The target is a nucleic acid-binding protein with this sequence: MTTTYDFPSDLLAGQQELHQVRAELSALLKRLPWSVEPLDAFSDDNGWRKVERPASPGWSADEQAEVEKLRQRERELAVFVSTHRYWSELGGPDRVTARSRLKHAHETPPDGSEDSEDSEDSGQTGRDS

The starting design is an 86-residue minibinder: SSLEDLRRFLDLVRRAMPEMPPAEMLALLERQIARAKSPRLRFALDKLSRVFLARMEDDITAEEFVRRGRELEAEVREALEADAAQ

Predicted complex (target, then binder):
Amino acid sequence: MTTTYDFPSDLLAGQQELHQVRAELSALLKRLPWSVEPLDAFSDDNGWRKVERPASPGWSADEQAEVEKLRQRERELAVFVSTHRYWSELGGPDRVTARSRLKHAHETPPDGSEDSEDSEDSGQTGRDS
Amino acid sequence: SSLEDLRRFLDLVRRAMPEMPPAEMLALLERQIARAKSPRLRFALDKLSRVFLARMEDDITAEEFVRRGRELEAEVREALEADAAQ
């Protein structure tokens, strides 16, 4: 038994790109130094007390621009998906279920249902035969 | 100025966040991000924008949205005041 929603192709594509952008952004942020601004390591001192932190070379302008580009795209896609007209066509309970289904579509749906809307009973089209 | 616009936006966030649609607030925030000149301010604004996105996607409750938004609004305000000083 499957509950299927006929998501418009632009909504599906938008959600898929949003997932890809978020994964790319996460991977990029993990590779970048912890501080966007350059800071010296501060480990032993002396100073006025013992503050410890590793050095950060900061982010280059190119790295900052890359992060900003990905974040801008993330914002655009999230707005597009969340405000898509499709949601207004659904009743409240269906909308909740459908949004969850859409969000998880990139997680390898339980199956190749992508092409086999009724994988099996496709018969509708060949039906009358 | 752009810093005064940002202060007005933050005041709006503080007063209206529980009731204003997150998508509308995000559009205003996006304009502030585009105008932010310092990395500290831009990064703080980016953090706030992710809380708005999470709310738009129903990944967090309205209560969590307000709580996280207030924490991050304070961080943005600190970065803004640092920029205004120089």
């Amino acid at each position: 038994m499957t509950t299927t929603y006929d998501f418009p192709s632009d909504l599906l594509a938008g959600q898929q790109e949003l997932h890809q952008v978020r994964a790319e952004l996460s991977a990029l942020l993990k590779r970048l130094p912890w501080s966007v601004e350059p800071l010296d390591a501060f480990s032993d001192d002396n100073g006025w007390r013992k503050v410890e932190r590793p050095a950060s070379p900061g982010w280059s302008a190119d790295e900052q621009a890359e992060v900003e580009k990905l974040r801008q795209r993330e914002r655009e896609l999230a707005v597009f998906v969340s405000t898509h007209r499709y949601w207004s066509e659904l009743g409240g309970p269906d909308r909740v279920t459908a949004r969850s289904r859409l969000k998880h579509a990139h997680e390898t749906p339980p199956d190749g249902s992508e092409d086999s809307e009724d994988s099996e009973d496709s018969g509708q089209t060949g039906r009358d035969s | 100025s752009s810093l005064e616009d940002l202060r007005r936006f933050l005041d709006l966030v503080r007063r209206a966040m529980p009731e204003m649609p997150p998508a509308e607030m995000l559009a205003l925030l996006e304009r502030q991000i585009a105008r932010a000149k310092s990395p500290r301010l831009r990064f703080a604004l980016d953090k706030l924008s992710r809380v708005f996105l999470a709310r738009m996607e129903d990944d967090i409750t309205a209560e969590e949205f307000v709580r996280r938004g207030r924490e991050l609004e304070a961080e943005v305000r600190e970065a803004l005041e640092a920029d205004a000083a120089q």

The site centres on one target helix, where the charged E68, R71, E74 and R75 lead into a less polar patch at A78, V79 and S82. Target V36 and W59 flank one end, and R22, R99 and K103 the other. The binder meets this surface mainly through helices 2 and 3.

All structures and binding effects here, however plausible, are computed predictions rather than measurements. Each trial mutates the working design, the best binder so far, and is judged against it.

Trial 1 makes D46->N in helix 3, where the aspartate rests against target R71 and forms a salt bridge with R75. Swapped into the working design, the mutation boosts predicted binding. N46 stays against target R71 and hydrogen bonds to both E68 and R75. A neutral amide can donate and accept hydrogen bonds, which probably suits these mixed charges better than an acid does. N46 is kept.

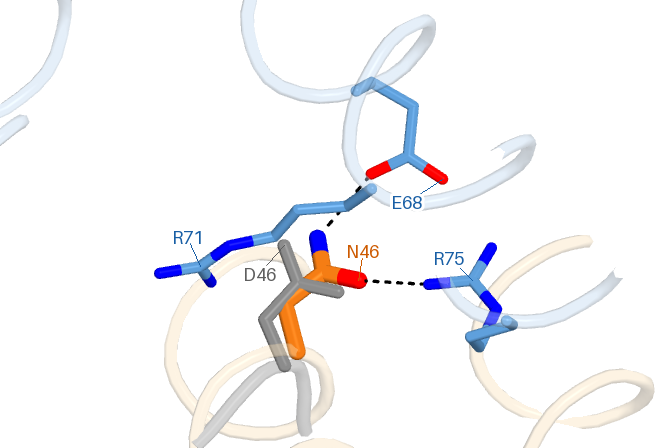
D46->N beside target E68, R71 and R75, with the old side chain gray, the new one orange and target residues blue. Throughout, dashed lines are the polar contacts of just the one model drawn; the text counts only contacts that most of the models share.

Trial 2 makes D59->A in the loop after helix 3, replacing the salt-bridge partner of target K103. For this variant, modelled association is disfavored relative to the working design. Alanine only grazes K103, and binder N46 loses its hydrogen bond to target R75. The missing charge pair is the likely cost, and D59 stays.

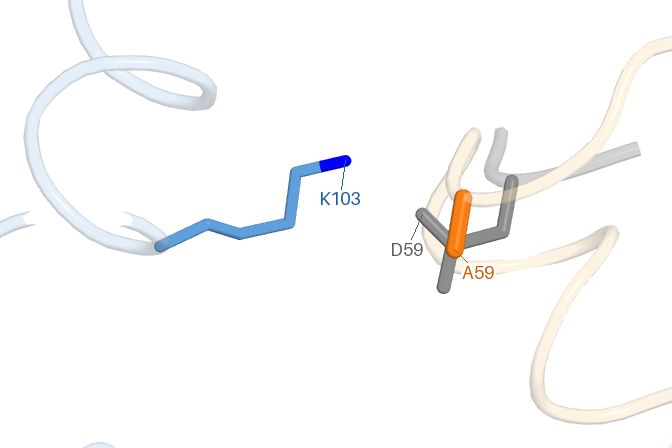
D59->A beside target K103.

Trial 3 makes L53->I in helix 3, where leucine lies against target E74, R75 and A78. The variant is predicted to be affinity-enhancing. Isoleucine still contacts target R75 and A78. Its branch nearer the backbone may fit better, but the contacts do not explain the gain. I53 is carried forward.

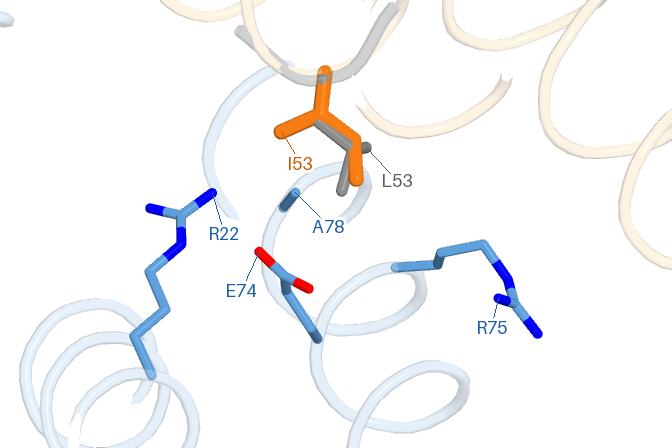
L53->I among target R22, E74, R75 and A78.

Trial 4 combines A23->S, R50->P, E57->H and D59->S. In helix 2, A23 grazes target V79 and T83, while in helix 3, R50 lies against the like-charged target R71. Binder E57 pairs with target R22 and makes a backbone hydrogen bond to K103, the partner of binder D59. The computed effect on binding is a large reduction. No reliable pose emerges. Proline may disrupt helix 3, and two salt-bridging acids are gone, but the causes cannot be separated. None of the four is kept.

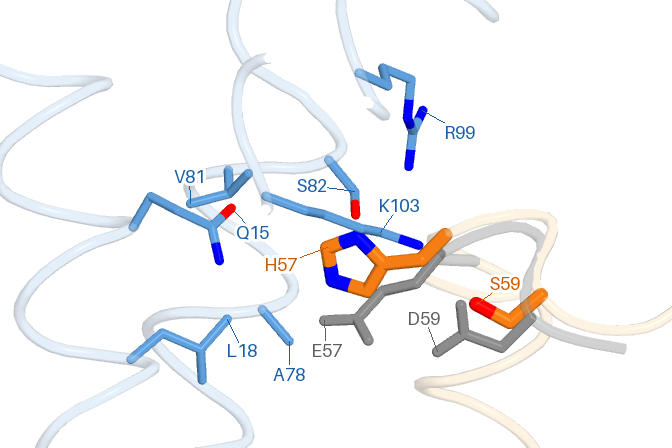
E57->H and D59->S laid onto the earlier pose, with nearby target residues including S82, R99 and K103.

Trial 5 combines A23->L, E30->R, E57->D and D59->E. E30, in helix 2, pairs with target R75, hydrogen bonds to Q72 and sits near the acidic E68; the other three have the contacts just described. In predicted binding, the advantage goes to the working design by a wide margin. The variant cannot be placed with confidence. Arginine may repel target R75, or the altered side-chain lengths may fit poorly, though no single mutation can be blamed.

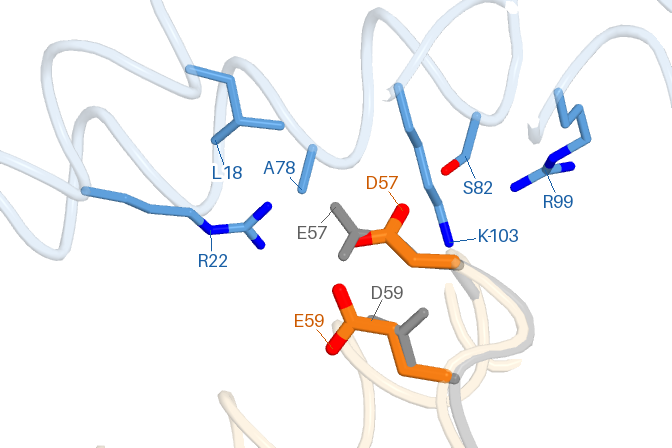
E57->D and D59->E laid onto the earlier pose, with nearby target residues including R22, R99 and K103.

Trial 6 makes R35->Q at a helix 2 position with no lasting target contact. According to the prediction, the binder is about as good at holding the target as before. Glutamine finds no partner either, so the position probably lies outside the interface. R35 stays.

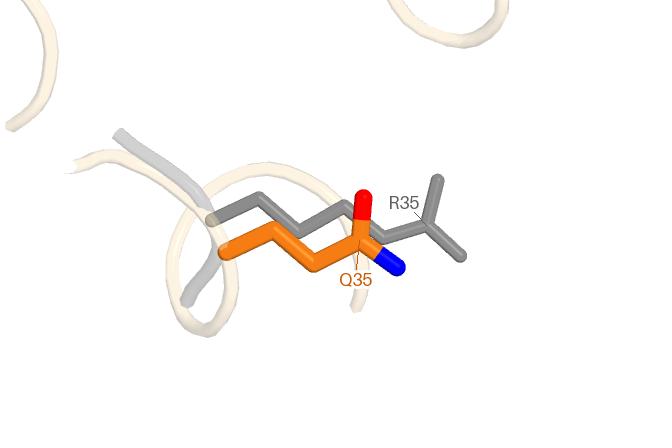
R35->Q, with no target residue near enough to draw.

Trial 7 combines I33->F, F43->A, N46->E and K47->R. Binder I33 leans on target R75, F43 on target V36 and W59, and N46 links target E68 and R75; K47 has no regular partner. Together the mutations impair predicted binding. The pose shifts: F33 still meets target R75, A43 loses contact, and E46 pairs with target R71 and R75 but approaches the acidic E74. Lost packing or repulsion may outweigh the new salt bridges, and the set is dropped.

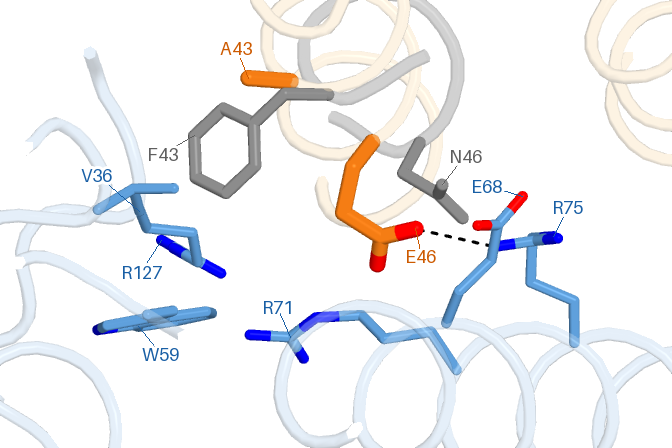
N46->E and F43->A, with target residues including V36, W59, E68, R71 and R75.

Trial 8 makes E30->N, replacing the acid that engages target Q72 and R75. Modelled association is on par with the working design. Asparagine hydrogen bonds to target R75, suggesting that a neutral polar group can stand in for the salt bridge. The working design is unchanged.

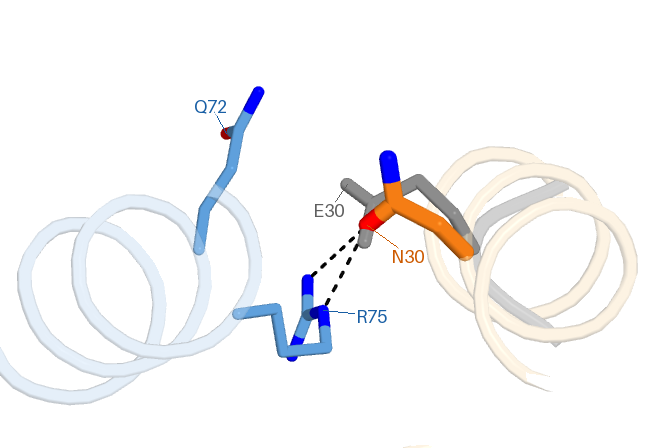
E30->N beside target Q72 and R75.

Trial 9 makes R42->N in helix 3, where arginine hydrogen bonds to target Q64 and lies along E68. The variant is predicted to be strongly affinity-lowering. The binder shifts, N42 meets target W34, and binder P39 and F43 lose their hold on the target's V36 and W59 patch. Arginine's reach may help position this end of the helix, and R42 stays.

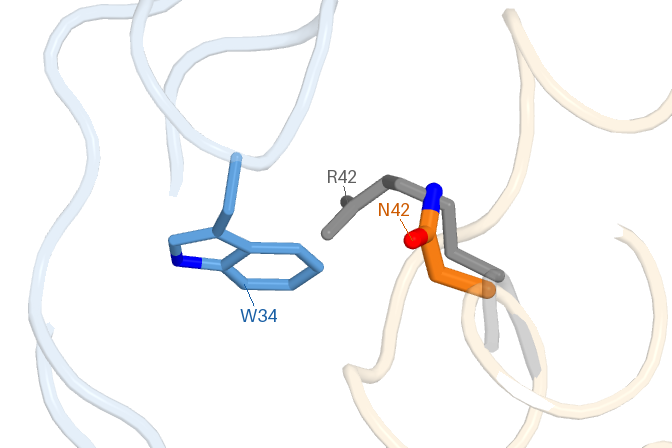
R42->N beside target W34, with the old binder laid onto the new pose.

Trial 10 makes E30->Y, again at the position facing target Q72 and R75. The expected effect on binding is a steep reduction, with no dependable pose. Since asparagine is tolerated here, the ring's bulk is a likelier cause than the lost charge. Tyrosine is not kept.

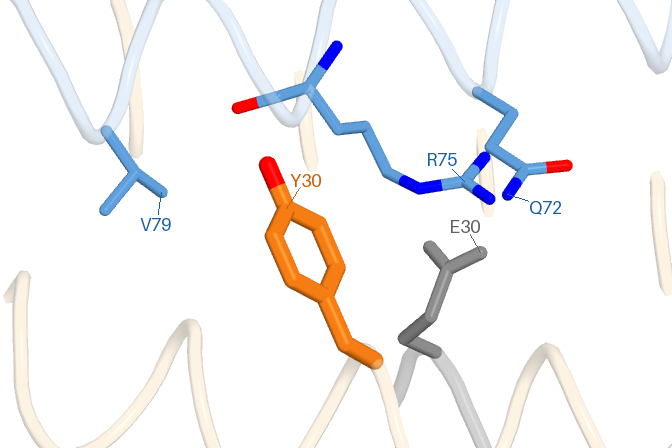
E30->Y near target Q72, R75 and V79.

Trial 11 combines L29->A, E30->S, A34->K and R50->Q. L29 and A34, in helix 2, make no lasting contact; E30 pairs with target R75, and R50 sits against target R71. In predicted binding, the advantage goes to the variant. S30 hydrogen bonds to target R75, Q50 to target E74, and K34 brushes target Q72. Binder L26 also gains contact with target R75. Relieving like-charge pairs at positions 30 and 50 may help, though no mutation is isolated. All four are carried forward.

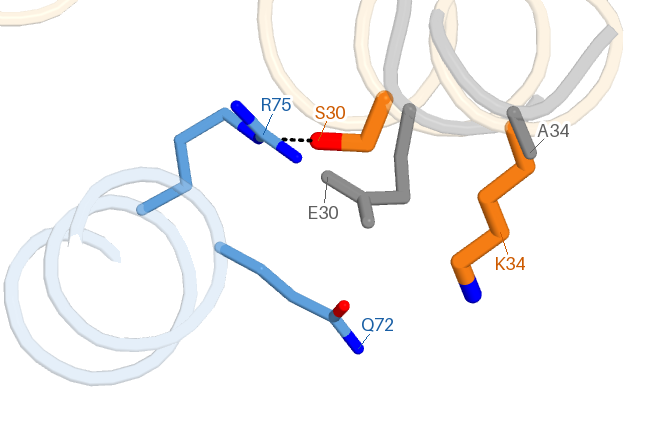
E30->S and A34->K beside target Q72 and R75.

Trial 12 combines A23->E, L26->A, N46->D and Q50->R. A23 grazes target T83, L26 covers target R75 and V79, and the two amides hydrogen bond to target E68, R75 and E74. According to the prediction, the binder becomes far worse at holding the target. E23 meets target S82 and T83, A26 scarcely reaches target R75, and D46 pairs with target R71, whose like charge R50 again approaches. Aspartate at 46 already compares poorly in trial 1, and lost packing and repulsion plausibly add to that. The set is dropped.

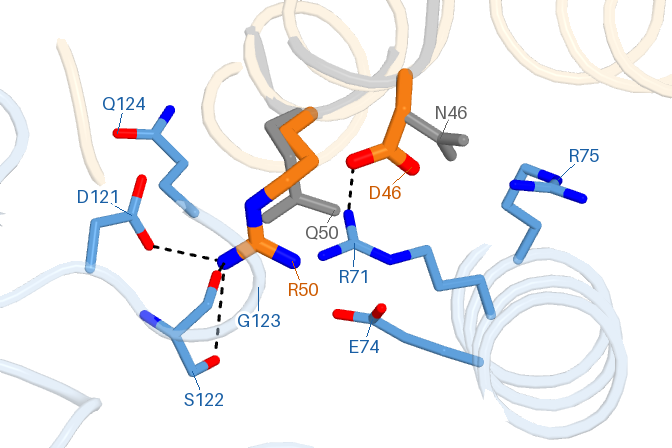
N46->D and Q50->R near target residues including R71, E74 and R75, with the old binder laid onto the new pose.

Trial 13 makes L26->K, changing only the helix 2 leucine over target R75 and V79. The mutation severely impairs predicted binding and leaves no trustworthy pose. Lysine would probably put a positive charge beside target R75 while spoiling a nonpolar contact. L26 stays.

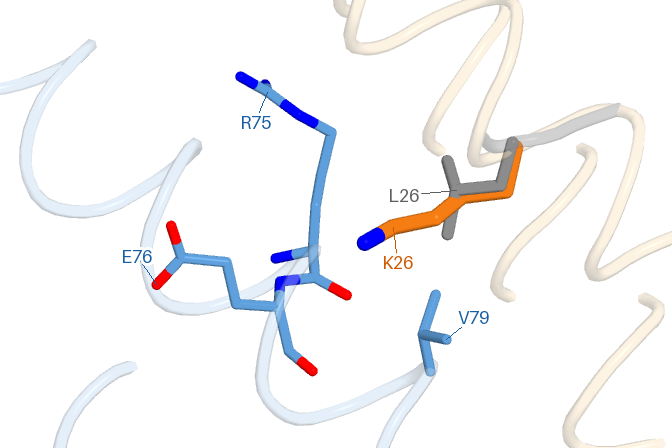
L26->K laid onto the earlier pose, beside target R75, E76 and V79.

Trial 14 makes F43->Q in helix 3, where the ring touches target V36 and W59. Computed association is roughly level with the working design. Glutamine keeps the contact with target V36, so an aromatic ring seems unnecessary. F43 nevertheless remains.

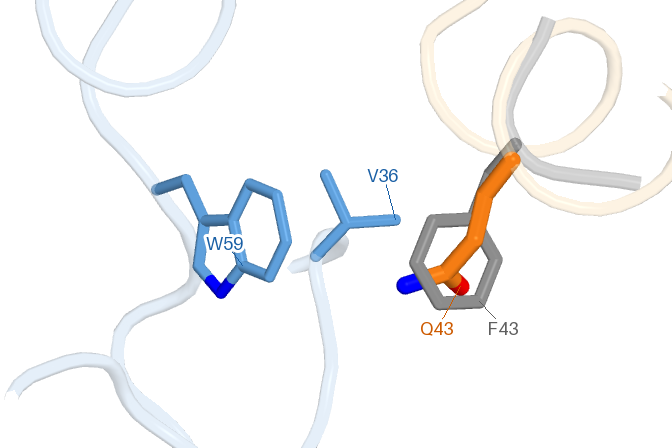
F43->Q beside target V36 and W59.

Trial 15 makes E71->R in binder helix 4, where the glutamate has no stable target contact. The variant is predicted to be affinity-preserving. Arginine just brushes target D128, probably too lightly to matter, and is not adopted.

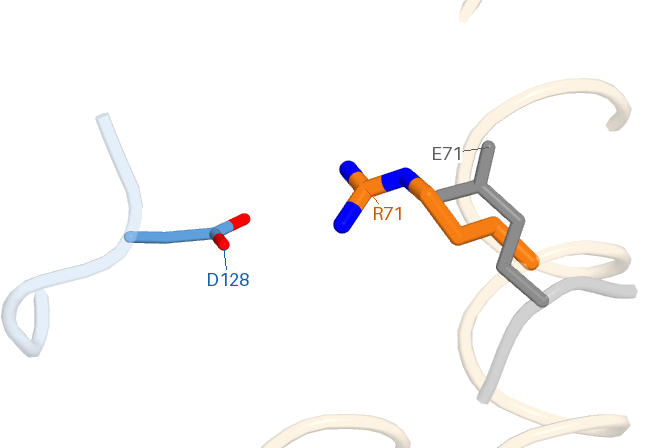
Binder E71->R beside target D128.

Trial 16 makes E78->R, another helix 4 position without a regular target partner. The modelled effect on binding is about neutral. Arginine makes no lasting contact either, which likely explains why reversing the charge does so little. Binder E78 stays.

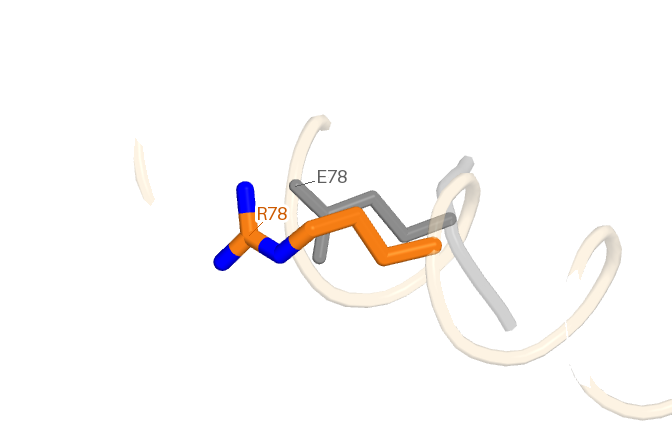
Binder E78->R, with no target residue near enough to draw.

The best design overall comes from trial 11 and carries L29->A, E30->S, A34->K, D46->N, R50->Q and L53->I. It is predicted to bind far better than the start, with a confidently modelled interface.

Its sequence is: SSLEDLRRFLDLVRRAMPEMPPAEMLALASRQIKRAKSPRLRFALNKLSQVFIARMEDDITAEEFVRRGRELEAEVREALEADAAQ

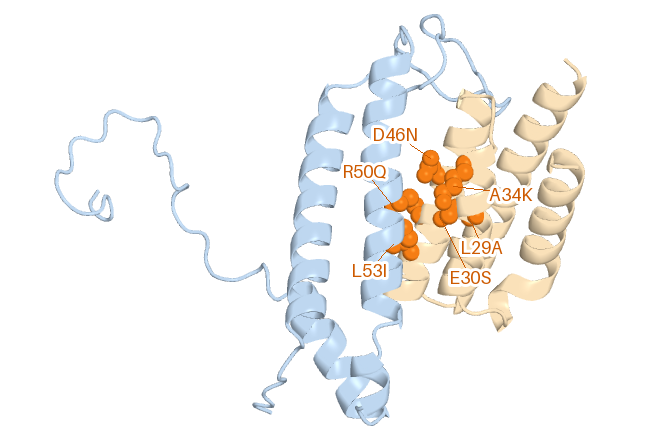
The final complex, with the target pale blue, the binder pale orange and side chains that differ from the start as orange spheres.

Against this target, the predictions favor nonpolar side chains at binder positions 26, 33, 53 and 56, covering the target helix around R75, A78 and V79, with isoleucine preferred to leucine at 53. Facing the mixed charges of target E68, R71, E74 and R75, they favor neutral hydrogen-bonding groups. N46 has direct support, while S30 and Q50 succeed only as part of a set.

At one end, the predictions favor binder acids E57 and D59 opposite target R22 and K103, though only D59 is tested alone. At the other, they favor the long R42, and accept phenylalanine or glutamine at 43 against target V36. Binder positions 35, 71 and 78 appear to matter little. The single changes to avoid are lysine at 26, tyrosine at 30, asparagine at 42 and alanine at 59, along with aspartate at 46; proline within helix 3 is also suspect, although it appears only alongside other mutations.